# Minibinder mutations against a bacterial anti-sigma factor antagonist

Our target is a bacterial anti-sigma factor antagonist: MEINKAISNQNVIITLKGRLDTMTAPQLDDEAKSIDFDEVETVTLNLKDLEYISSSGLRVILALYKNLKSKGGNLKIVNVSNTIMELFSMTGMADYLDIKQG

We start from this minibinder: SPGLSRATLRRVLRTLDAAVAGPATEDAVDTVLIIYDLIAIKYPGYAEELDRALAEINGQVAGERDTERRNRRFIRKISRVLKRAIREIIRAM

In silico complex, binder last:
Amino acid sequence: MEINKAISNQNVIITLKGRLDTMTAPQLDDEAKSIDFDEVETVTLNLKDLEYISSSGLRVILALYKNLKSKGGNLKIVNVSNTIMELFSMTGMADYLDIKQG
Amino acid sequence: SPGLSRATLRRVLRTLDAAVAGPATEDAVDTVLIIYDLIAIKYPGYAEELDRALAEINGQVAGERDTERRNRRFIRKISRVLKRAIREIIRAM
């Protein structure tokens, strides 16, 4: 899985390409934990080129949300496919997270 | 909104039922744990009760050597606890 992280002032954009599964979830978790949450207002997770996500991947996203909220930050998730949106919906995360379908 | 909508909570109940009825895979375990985490975050008044239940259930299934049987027992026990909490939350709405 390819992860691209772009930082501008208090905004971080994380772009995921490929598959977020049990094998690759630790890679995203490491990138998320390297964020200086005291200095960040918004993290945007761009899923435009994400082909697949497992429940392990969703748990990393929820952990990122929790860490951001604990410091007053926000998580936005953008360009979510119909298939991936259904997984967010069936677990209840769709009404809880700021998610945009793209 | 400080909580999840009634429609979302009912959808989550259906997801738990599907996890119980389906194969006891690691993905099913993770799905149940996502719901556990979400309820604990959105309803902090339930967090301590859920943490104790999770610890107790992990202890109860720890001796099961067959991974599939261990997962099945875990999914069923956690889902029962979560469904009770979610039904209480819905009733309080």

Every structure and binding effect here is predicted by computation, not measured in a laboratory.

## T8Y/D30L

Our first candidate carries T8Y/D30L. Binder T8 touches target G92 and hydrogen-bonds to D95, while binder D30 touches target S55, hydrogen-bonds to S56 and forms a salt bridge with R59. Relative to the reference, our best design so far, the pair is predicted to strongly disfavor complex formation. No reliable pose emerges; either set of lost polar contacts could be responsible.

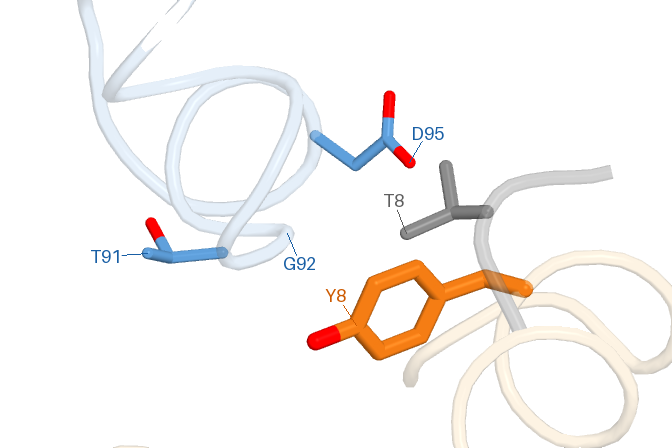
T8Y near target G92 and D95, with the old side chain gray, the new one orange and target residues blue. Throughout, dashed lines are the polar contacts of just the one model drawn; the text goes by what most predictions agree on, which may be fewer bonds.

## L38R

Next comes L38R, where the binder's leucine rests against target G92 and Y96. The prediction is a large regression from the reference. The complex is uncertain, but arginine may be too long for this spot.

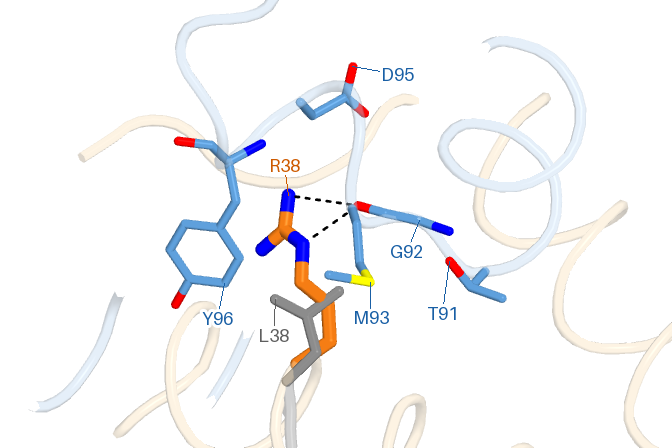
L38R near target G92, M93 and Y96.

## I35P/L38F

I35P/L38F changes that same leucine and binder I35, which grazes target T91. In sum, we get a predicted setback. There is no dependable pose; proline may disrupt the binder's second helix, or phenylalanine may crowd the interface.

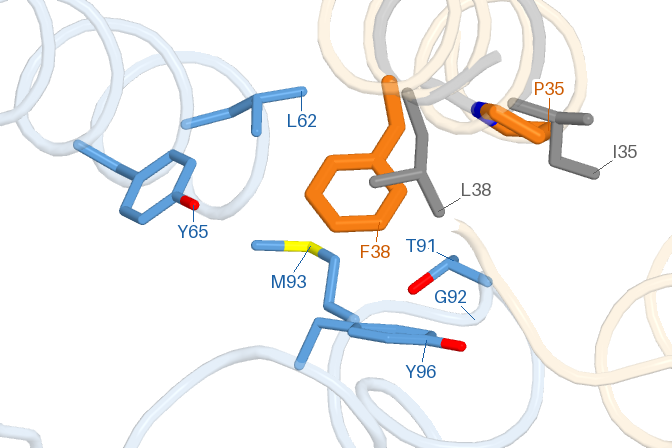
I35P/L38F near target T91, G92 and Y96.

## D30P/I34R

Now we make D30P/I34R, replacing the aspartate paired with target R59 and an isoleucine lying against target S55, L58, R59 and T91. Predicted binding declines steeply. Without a trustworthy pose, we can only suspect helix distortion or a buried charge.

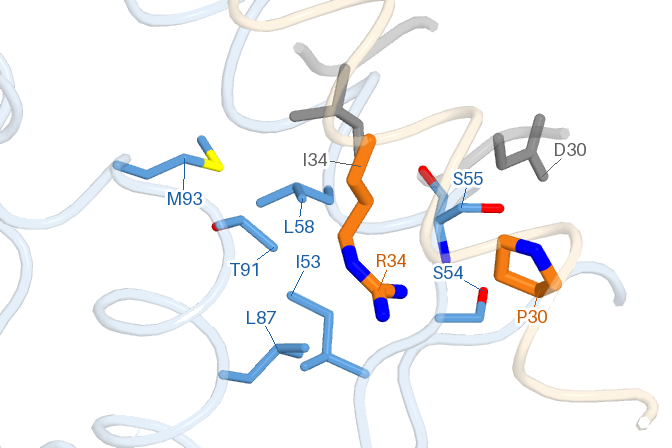
D30P/I34R near target S55, L58 and T91.

## T15L

In the binder's first helix, T15 touches target M90 and hydrogen-bonds to its backbone. The candidate bearing T15L is predicted to fall far below the reference. It finds no convincing placement, perhaps because leucine lacks the hydroxyl for that bond.

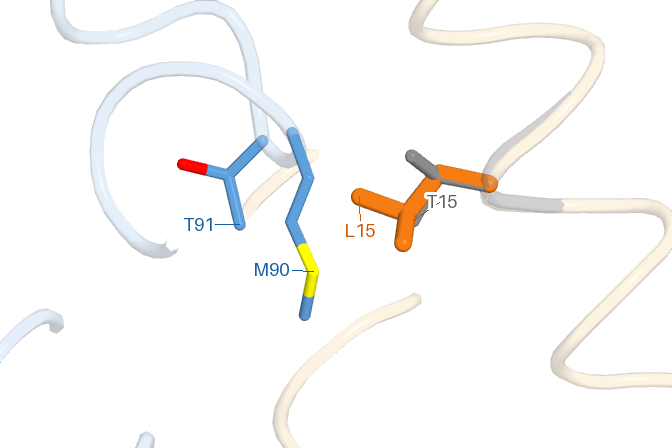
T15L laid onto the earlier pose, beside target M90 and T91.

## I34W

I34W alone replaces the isoleucine seated between target S55, L58, R59 and T91. Relative to the reference, it seems to strongly disfavor the modelled complex. The pose is unresolved, and tryptophan is plausibly too large.

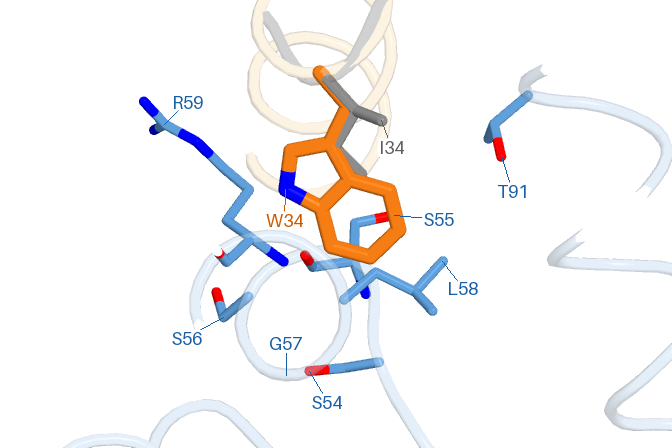
I34W laid onto the earlier pose, near target S55, L58, R59 and T91.

## D37E/I41F

Consider D37E/I41F. Binder D37 forms a salt bridge with target R59, and binder I41 touches target L62 and K66. The prediction is an improvement, so this becomes our reference. The glutamate keeps the bridge, while the phenylalanine lies against target Y65 and K66. Longer reach or aromatic packing could help, though this candidate cannot separate them.

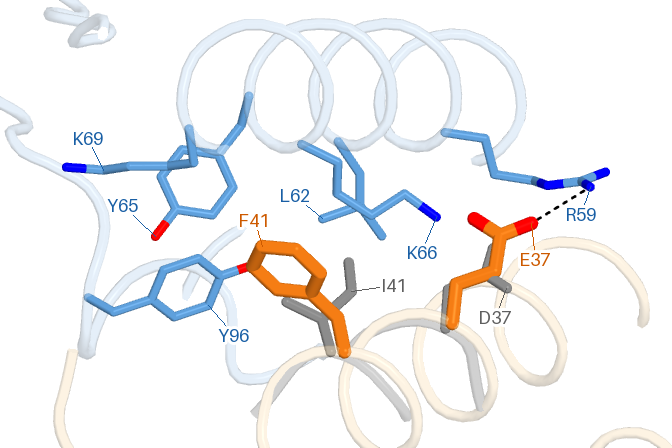
D37E/I41F near target R59, L62, Y65 and K66.

## I35Q

I35Q puts a polar group where isoleucine only brushes target T91. The computed verdict is a setback. Glutamine hydrogen-bonds to that threonine's backbone, but binder R11 and T15 lose packing against target S89 and M90, respectively. The new bond may come at the first helix's expense.

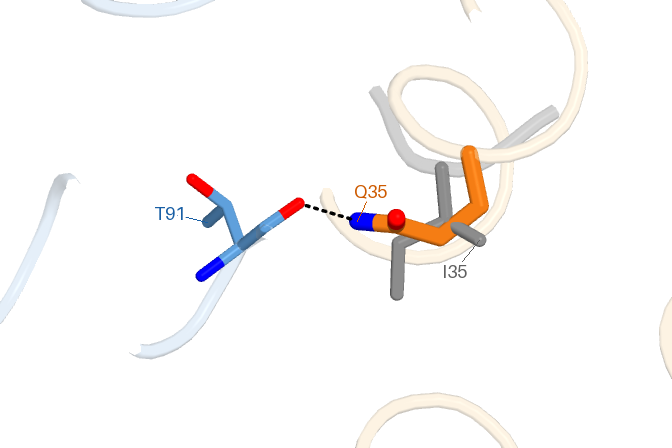
I35Q beside target T91.

## E37Y/L38Y

With E37Y/L38Y, we replace the glutamate paired with target R59 and the leucine against target G92 and Y96. Expected binding drops sharply. Binder Y37 touches target S55 and R59 without a salt bridge. Binder Y38 hydrogen-bonds to the backbone of target G92 and touches M93 and Y96. Lost charge pairing or added bulk may outweigh these contacts.

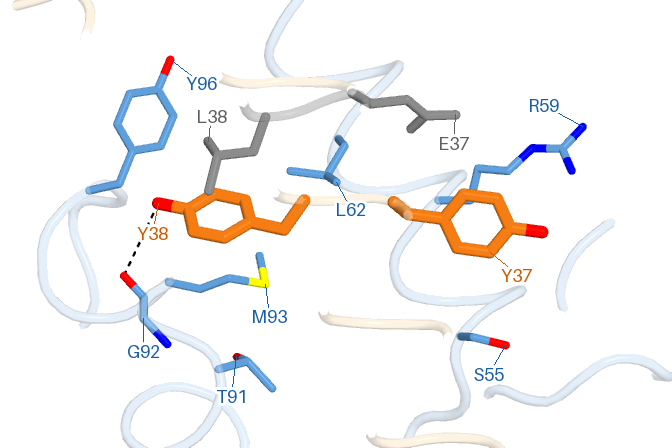
E37Y/L38Y near target R59, G92, M93 and Y96.

## T31H/I34W

Binder T31 hydrogen-bonds to target S55, and binder I34 now also reaches target M93. The candidate bearing T31H/I34W underperforms the reference by a wide predicted margin. No reliable pose appears, as with I34W alone, so tryptophan could suffice to explain it.

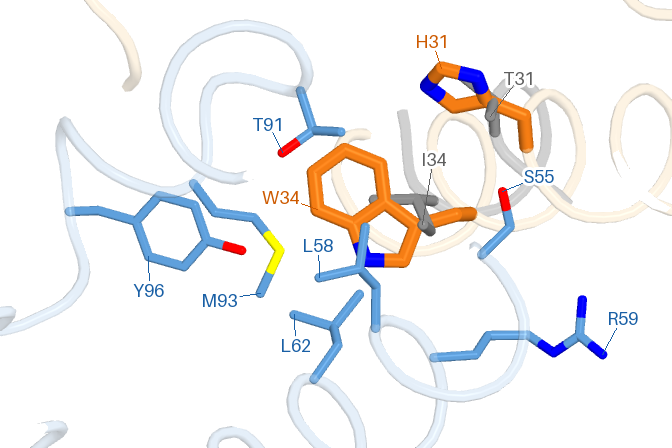
T31H/I34W near target S55, L58, T91 and M93.

## L38D

L38D puts a short, charged side chain where leucine meets target G92 and Y96. Predicted complex formation seems about unaffected, and the reference keeps leucine. Aspartate still touches target Y96 and adds a hydrogen bond to it. So size may matter more here than hydrophobicity.

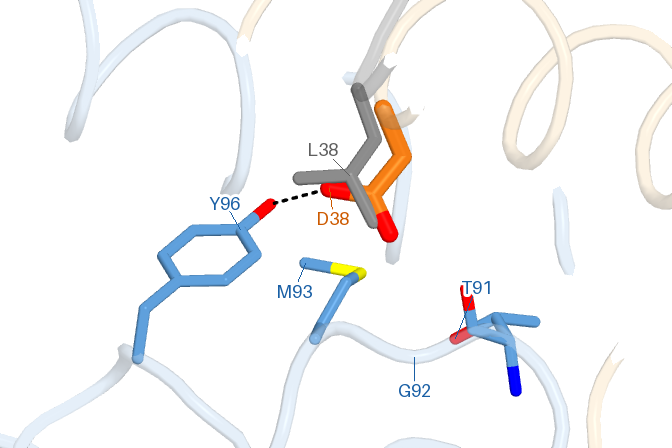
L38D near target G92, M93 and Y96.

## T15M

T15M replaces the threonine bonded to the backbone of target M90. The prediction is a regression from the reference. The binder sits differently, and methionine makes no lasting contact. Together with T15L, this suggests that a small hydrogen-bonding residue fits best.

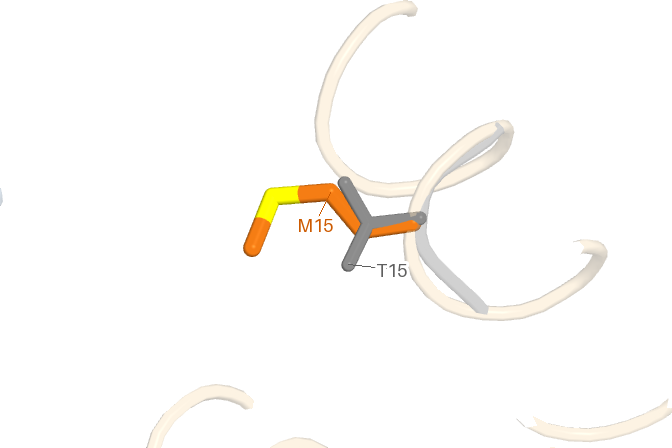
T15M, with the old binder laid onto the new pose and no target residue close enough to draw.

## D30N

D30N removes the charge from a residue that touches target S55, hydrogen-bonds to S56 and pairs with R59. In sum, we get a large predicted improvement and a new reference. Asparagine hydrogen-bonds to target Y52 and the backbones of I53 and S55, and rests against S54. Elsewhere, binder R11 gains a salt bridge to target D95 and a hydrogen bond to the S89 backbone.

Why might giving up a salt bridge pay? An amide donates hydrogen bonds as well as accepting them, which probably suits this target loop better than a carboxylate does.

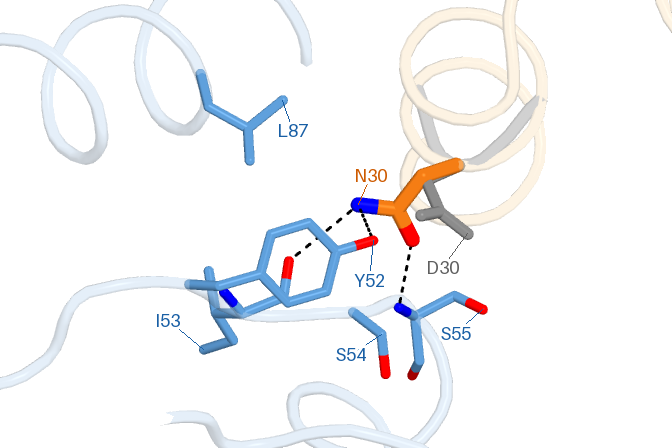
D30N near target Y52, I53, S54 and S55, with the old binder laid onto the new pose.

## R11E/E37Q

R11E/E37Q alters the binder's partners for target D95 and R59, reversing one charge and removing the other. Modelled binding declines greatly. Binder E11 only skims target S89 and M90, while binder Q37 merely touches target R59. Both salt bridges are gone, a likely cause, though we cannot apportion the loss.

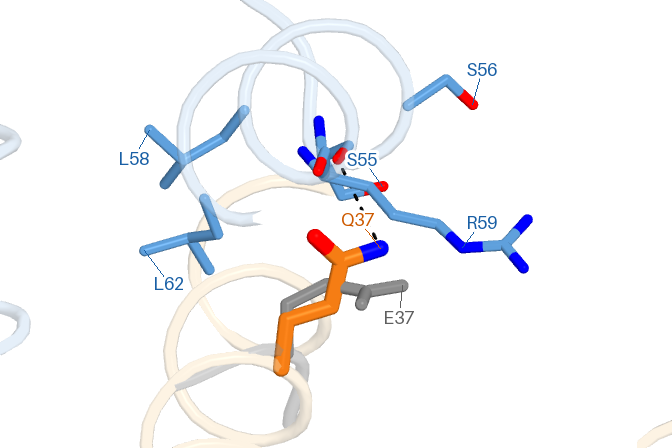
E37Q near target S55, R59 and L62.

## F41W

Binder F41 now nestles among target L62, Y65, K66 and Y96. The candidate bearing F41W is predicted to trail the reference badly. Tryptophan retains only target Y65 and K66, and binder R11 and N30 lose their bonds to target D95 and Y52. The larger ring apparently shifts the whole binder.

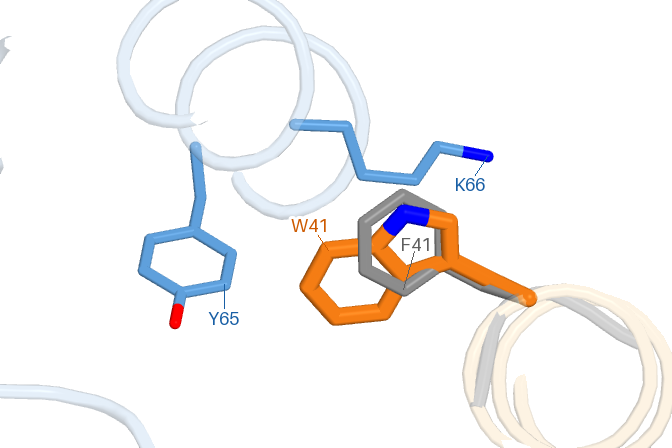
F41W near target Y65 and K66, with the old binder laid onto the new pose.

## T8G/N30H

T8G/N30H replaces the threonine bonded to target D95 and the asparagine holding the target's Y52 loop. Against the reference, it is expected to strongly disfavor complex formation. Glycine hardly reaches target D95, and histidine bonds to target S55 and S56 instead. Losing the loop contacts may hurt, as may glycine's flexibility within a helix.

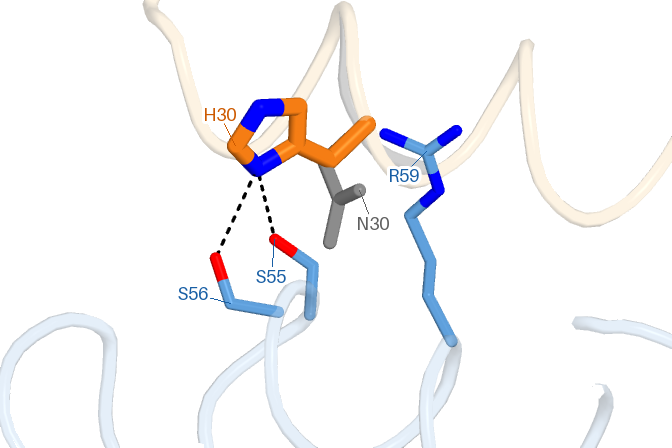
N30H near target S55, S56 and R59, with the old binder laid onto the new pose.

## F41I

F41I restores the starting isoleucine where phenylalanine meets target L62, Y65, K66 and Y96. We see a large predicted regression. Isoleucine reaches only target K66, and the distant bonds to target D95 and Y52 again disappear. Phenylalanine's size and shape appear to help position the binder.

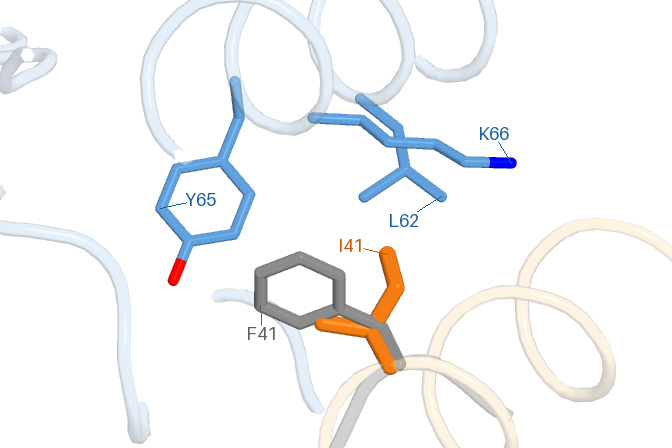
F41I near target L62, Y65 and K66, with the old binder laid onto the new pose.

## K42V

K42V shortens a binder side chain that leans on target Y96. The computed verdict is an improvement, and we carry it forward. Valine keeps that contact, and binder L4 regains its own with the same ring. A compact nonpolar group may suit this surface, although the contacts change too little to settle why.

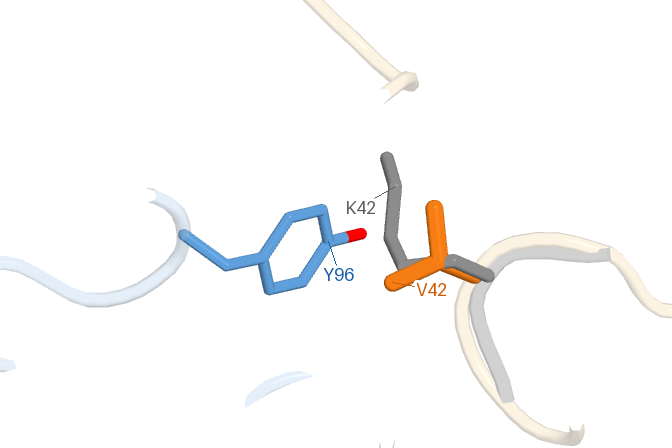
K42V beside target Y96.

## What this target wants

The best design carries D30N/D37E/I41F/K42V and is predicted to bind far better than the start: SPGLSRATLRRVLRTLDAAVAGPATEDAVNTVLIIYELIAFVYPGYAEELDRALAEINGQVAGERDTERRNRRFIRKISRVLKRAIREIIRAM

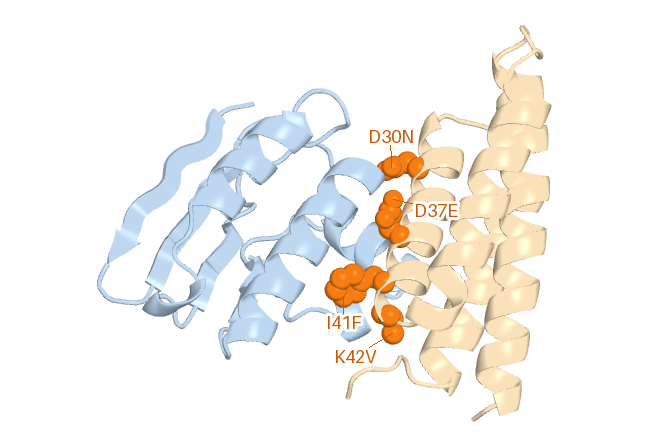
The final complex, with the target pale blue, the binder pale orange and the D30N/D37E/I41F/K42V side chains as orange spheres.

Along the binder's second helix, the predictions favor asparagine at 30 for the target's Y52 loop, isoleucine at 34 against target L58, L87 and T91, and phenylalanine at 41 among target L62, Y65, K66 and Y96. Beside target Y96, they favor modest side chains: leucine or aspartate at 38 and valine at 42. On the first helix, they favor threonine at 15 for the backbone of target M90.

Binder T8 and R11 facing target D95, and an acid at 37 facing target R59, also look worth keeping, though that evidence comes only from paired mutations.

The predictions disfavor tryptophan at binder positions 34 and 41, isoleucine at 41, arginine at 38, glutamine at 35 and longer nonpolar residues at 15. Helical prolines and aromatic rings at 38 are also suspect, although neither is tested alone.